# Shaping an antibody against a cotton phosphotransfer protein

A histidine sits amid the helices that form this binding site on a histidine-containing phosphotransfer protein from Gossypium. The binder is an antibody Fv. All structures and binding effects here are computed, not measured.

Target: MYFKDSTAFLETIEEAMKTIPIDSIIVDNILHQLKGSSASVGANKVLKEVNKITRQVLGKGNLEGTKASILKLRKEYDSFKAKLEPYFQANSVAQVK

Starting design: VH: QVQLKESGPGLVAPSQSLSITCTVSGFSLADAYINWVRQPPGKGLEWLGMIYPDGTTYYNSALKSRLSISKDNSKSQVFLKMNSLHTDDTARYYCAREFFSLMNYWGQGTTLTVSS VL: DIQMTQSPASLSASVGETVTITCRASGNDDDDVAWYQQKQGKSPQLLVYYVENLADGVPSRFSGSGSGTQYSLKINSLQPEDFGSYYCQHSTGITNTFGGGTKLEIK

Numbering runs sequentially along each chain. Binder residues are marked heavy or light; the rest, like that histidine, His32, are the target's. Each round edits the best design so far and is compared with it.

1. Which binds more strongly, heavy S101H + light I94T or the starting design? The starting design, predictions say. In CDR-H3, heavy His101 rests against His32 and Lys35, which serine only grazes. In CDR-L3, however, light Thr94 gives up most of isoleucine's contact with Gly36, a loss that may outweigh the gain. Neither edit is kept.

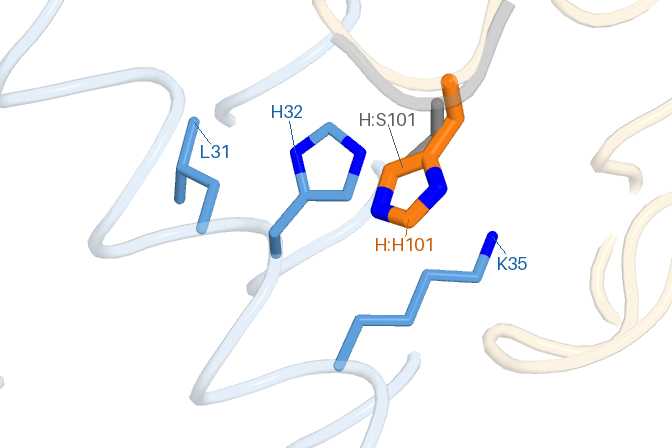
Heavy S101H beside Leu31, His32 and Lys35, with the old side chain gray, the new one orange and target residues blue. Throughout, dashed lines are the polar contacts of just the one model drawn; the text goes by what most predictions agree on, which may be fewer bonds.

2. Is the interaction likely to be reinforced by heavy F99K + light T92Y? No, it is likely undermined badly, with no reliable pose left. Lysine replaces a CDR-H3 ring lying against Ser24 and Asp28, while tyrosine adds bulk where threonine skims Lys35, Gly36 and Ala39. Lost packing or crowding could be responsible, and both edits are dropped.

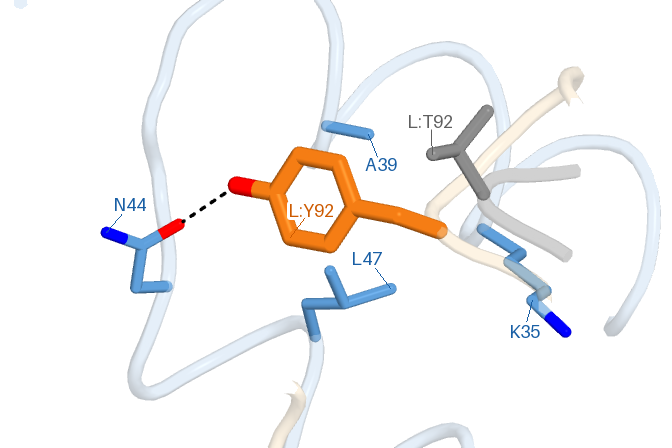
Light T92Y with the target's Lys35, Ala39, Asn44 and Leu47.

3. Which way does heavy Y33S + heavy Y52V + light N53Y shift affinity? Sharply downward in the prediction, and the pose becomes uncertain. Heavy Tyr33, in CDR-H1, hydrogen-bonds to Asn29 and packs against His32, a reach serine probably cannot match. The other two positions make only glancing contacts beforehand. All three edits are discarded.

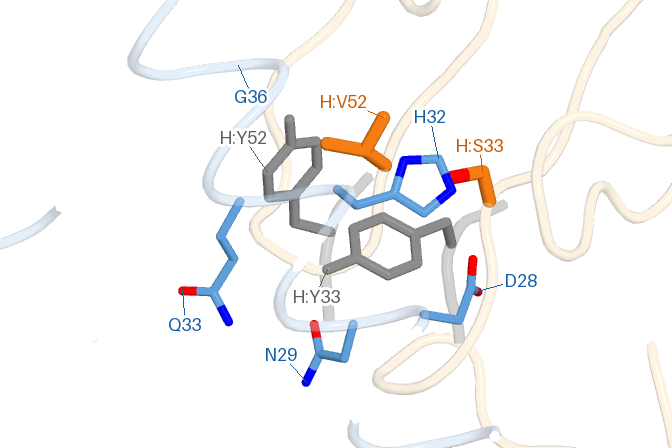
Heavy Y33S + heavy Y52V with the target's Asp28, Asn29, His32, Gln33 and Gly36.

4. Does heavy L102F + light D31N + light I94H help or harm binding? It is predicted to do great harm. The edits replace heavy Leu102 against Leu58, light Ile94 against Gly36 and light Asp31 near Lys48. Larger rings may fit poorly, but without a dependable pose the cause stays open. None is kept.

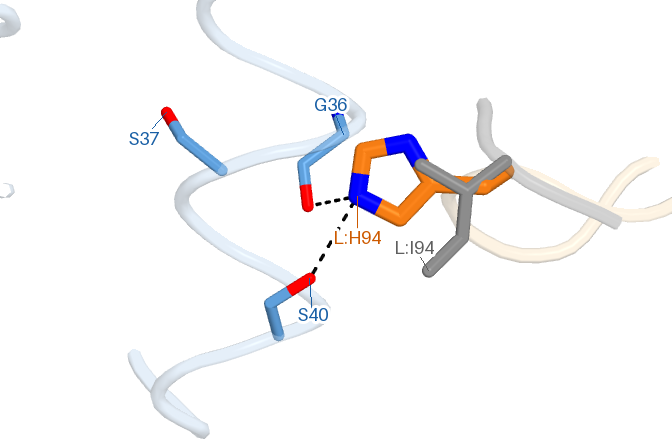
Light I94H with the target's Gly36, Ser37 and Ser40.

5. Would light Y50W + light I94R hold the target more firmly? Yes, according to the model. Light Arg94 keeps the Gly36 contact, and its long polar side chain adds a hydrogen bond to Ser40. In CDR-L2, light Trp50 retains tyrosine's contacts with Asn51 and Arg55 but loses Thr54 and Leu58. Light Asp30 also gains a salt bridge with Lys35. The new polar contacts may explain the gain, and both edits carry forward.

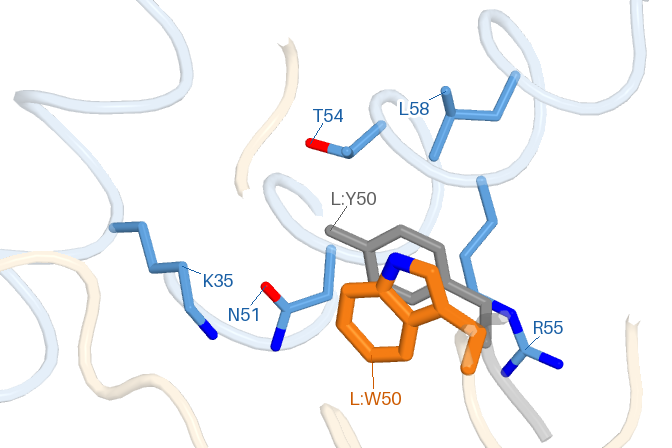
Light Y50W with the target's Lys35, Asn51, Thr54, Arg55 and Leu58.

6. What's the likely effect of heavy D54E + heavy E98S? Likely a large loss in binding, with no trustworthy pose. Heavy Glu98 hydrogen-bonds to His32 and packs against it, whereas serine is short and uncharged. That seems the likelier cause, since heavy Asp54 only brushes Gln33. Both edits are set aside.

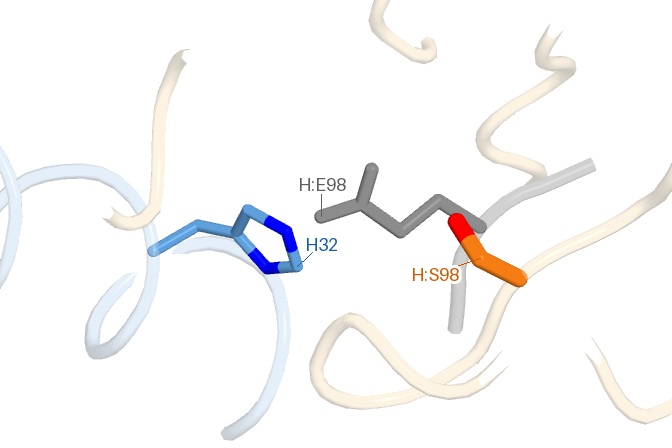
Heavy E98S with the target's His32.

7. Which binds more strongly, heavy F100Y + light R94G or the best design so far? The latter, by a wide predicted margin; the variant cannot be placed with confidence. Heavy Phe100 nestles among Ser24, Val27, Asp28, Leu31, Val57 and Leu58, a largely greasy pocket that may resist a hydroxyl. Glycine also removes the side chain touching Gly36 and Ser40. Neither edit survives.

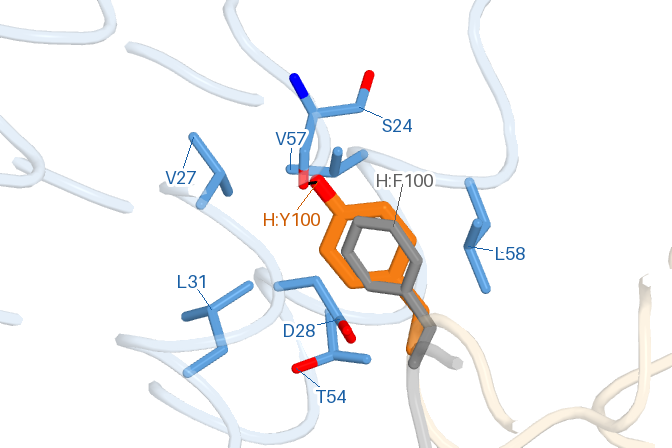
Heavy F100Y with the target's Ser24, Val27, Asp28, Leu31, Thr54, Val57 and Leu58.

8. Is the interaction likely to be reinforced by heavy M50R + heavy L102I + light T92I? No, it is likely much weakened. Heavy Arg50 moves against His32, heavy Ile102 keeps the Leu58 contact, and light Ile92 only grazes Lys35. Despite new hydrogen bonds elsewhere, light Asp30 loses its Lys35 salt bridge and heavy Tyr52 its packing on His32. These mixed changes hardly explain so large a drop, and the edits are discarded.

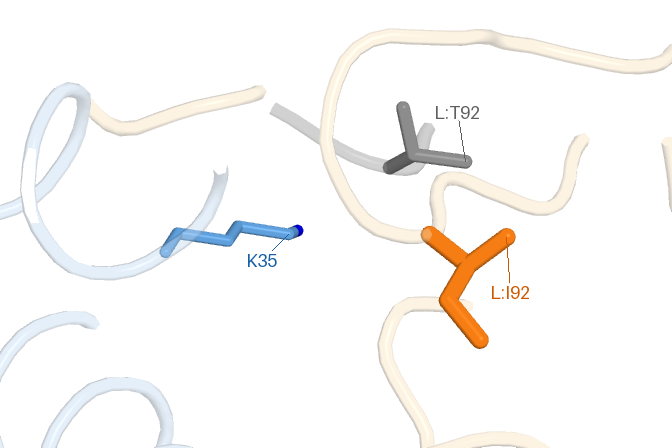
Light T92I with the target's Lys35.

9. Which way does light W50S + light S91N shift affinity? Upward; affinity likely rises. Light Ser50 keeps Arg55 but lets go of Asn51. Light Asn91 makes a backbone hydrogen bond with Lys35, which the earlier serine scarcely reaches. Light Asp30 and light Asp32 trade Lys35 contacts for Leu47 and Asn51, respectively. The loops may settle better this way, and both edits carry forward.

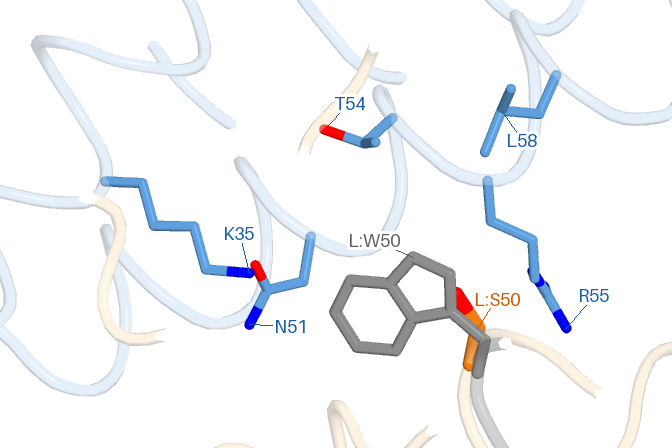
Light W50S with the target's Lys35, Asn51, Thr54, Arg55 and Leu58.

10. Does heavy Y33F + light N53R help or harm binding? Neither, really, in the prediction. Heavy Phe33 still lies against Asn29 and His32 without tyrosine's hydrogen bond, suggesting that the ring matters more than the hydroxyl. Light Arg53 puts a positive charge near Arg55 at no evident net cost. The best design so far stands.

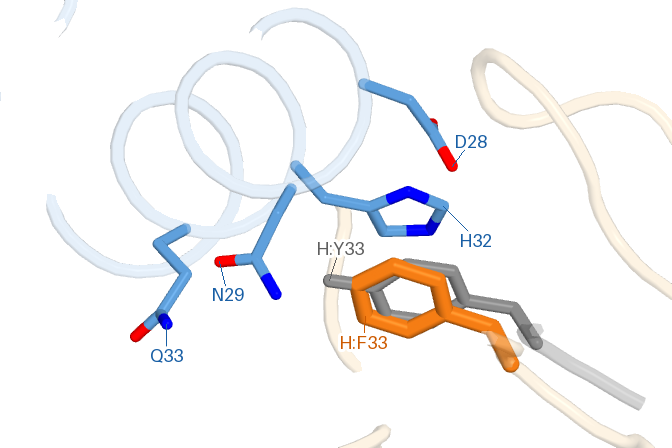
Heavy Y33F with the target's Asp28, Asn29, His32 and Gln33.

11. Would heavy Y33W + light S50Y hold the target more firmly? No, the modelled grip is about the same. Heavy Trp33 preserves the ring contacts but loses the Asn29 hydrogen bond. Light Tyr50 adds hydrogen bonds to Lys35 and Asn51, while light Asn91 loses its bond to Lys35. Gains and losses may cancel, and neither edit is adopted.

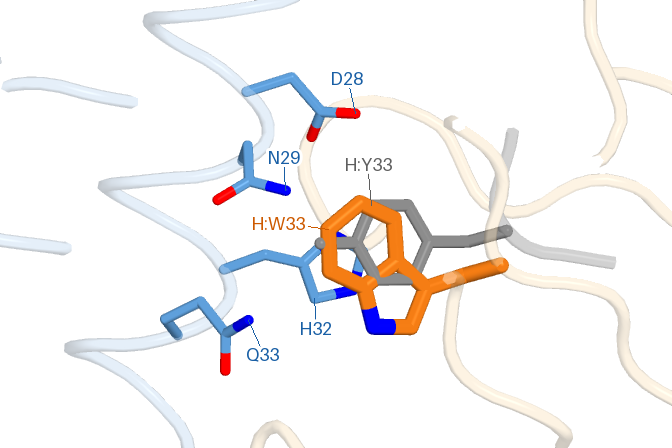
Heavy Y33W with the target's Asp28, Asn29, His32 and Gln33.

12. What's the likely effect of light D31R + light R94K? Likely no real change. Neither residue at light 31 touches the target steadily here. Light Lys94 keeps the Gly36 contact and hydrogen-bonds to Ser40, so one long, positive side chain seems able to replace another. The edits are not retained.

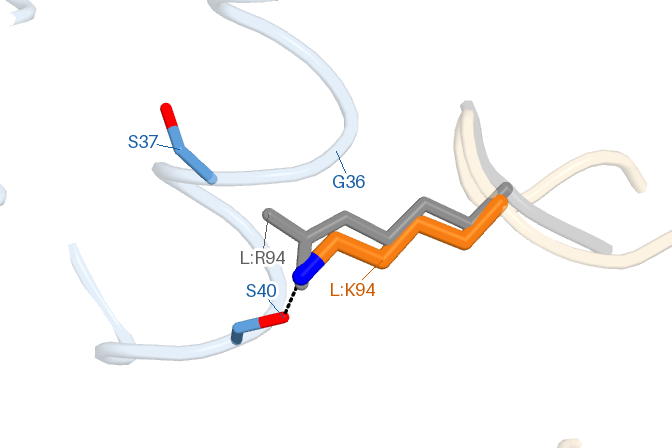
Light R94K with the target's Gly36, Ser37 and Ser40.

13. Which binds more strongly, heavy E98D + heavy F99Y or the best design so far? The best design so far is predicted to. The shorter heavy Asp98 still hydrogen-bonds to His32 but no longer packs against it. Heavy Tyr99 leaves Asp28 for Leu58 and a hydrogen bond to Ser24. Heavy Phe100 loses Ser24 and light Asn91 its Lys35 bond, suggesting a less snug fit. Both edits are dropped.

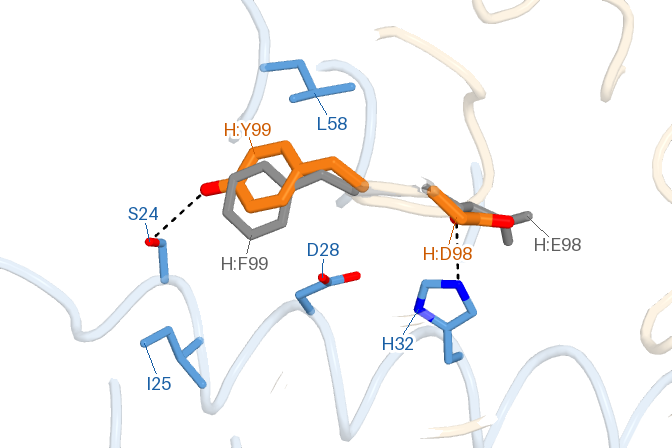
Heavy F99Y + heavy E98D with the target's Ser24, Ile25, Asp28, His32 and Leu58.

14. Is the interaction likely to be reinforced by light N53F + light T92D? No, it is likely left as is. Light Phe53 leans on Arg55 as asparagine does, and light Asp92 stays on the fringe of Lys35, Gly36 and Ala39, forming no salt bridge. Neither edit carries forward.

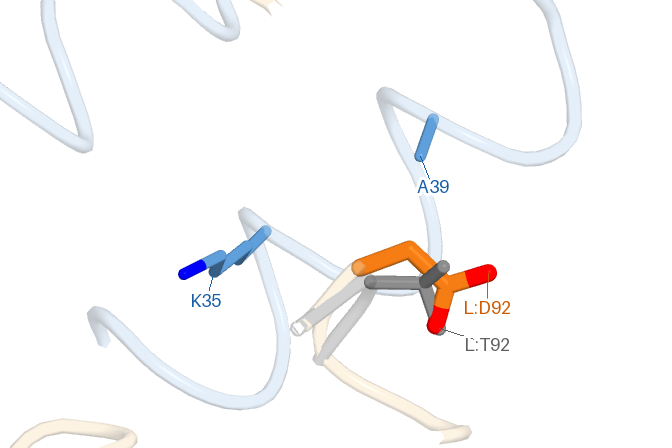
Light T92D with the target's Lys35 and Ala39.

15. Which way does heavy Y52W + light D29I + light S50W shift affinity? Upward, the model says. In CDR-H2, heavy Trp52 packs against Gln33, whereas tyrosine only brushes His32. Light Trp50 spans Asn51, Thr54 and Arg55, and light Asp31 gains a salt bridge with Arg55. Light 29 stays clear of the target either way. The broader rings may help, though no edit is tested alone. All three are kept.

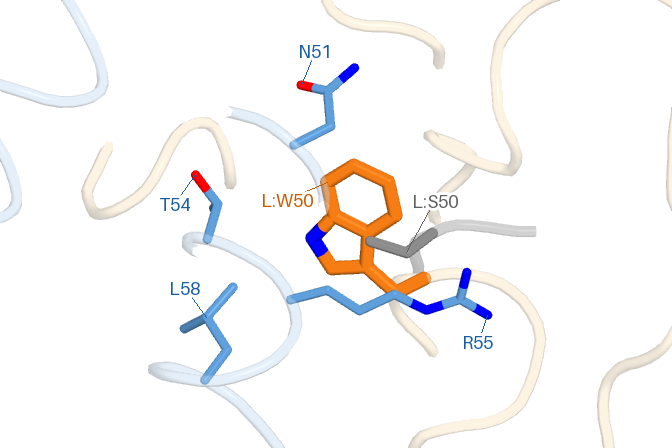
Light S50W with the target's Asn51, Thr54, Arg55 and Leu58.

The best design overall carries heavy Y52W + light D29I + light Y50W + light S91N + light I94R. It has a confidently modelled interface and is predicted to bind far better than the start.

Final design: VH: QVQLKESGPGLVAPSQSLSITCTVSGFSLADAYINWVRQPPGKGLEWLGMIWPDGTTYYNSALKSRLSISKDNSKSQVFLKMNSLHTDDTARYYCAREFFSLMNYWGQGTTLTVSS VL: DIQMTQSPASLSASVGETVTITCRASGNIDDDVAWYQQKQGKSPQLLVYWVENLADGVPSRFSGSGSGTQYSLKINSLQPEDFGSYYCQHNTGRTNTFGGGTKLEIK

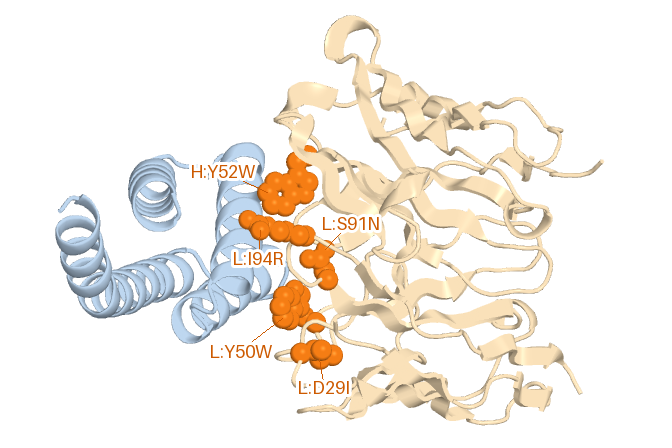
The final complex, with the target pale blue, the binder pale orange and side chains that differ from the start as orange spheres.

What does this target want? Edits always come in groups, so each preference is an inference. The predictions favor preserving CDR-H3: heavy Phe100 in the greasy pocket, heavy Phe99 over Asp28, heavy Leu102 against Leu58 and heavy Glu98 reaching His32. Heavy 33 suits an aromatic ring beside Asn29 and His32, and heavy 52 a tryptophan against Gln33.

On the light chain, they favor arginine or lysine at 94 to reach Ser40, asparagine at 91 beside Lys35, and acidic residues facing Lys35 and Arg55. Light 50 depends on context: tryptophan features in the best design, but serine also appears in an improvement. The predictions argue against shortening heavy 33 or 98, replacing the CDR-H3 phenylalanines with more polar residues, and putting bulky hydrophobic side chains at light 92.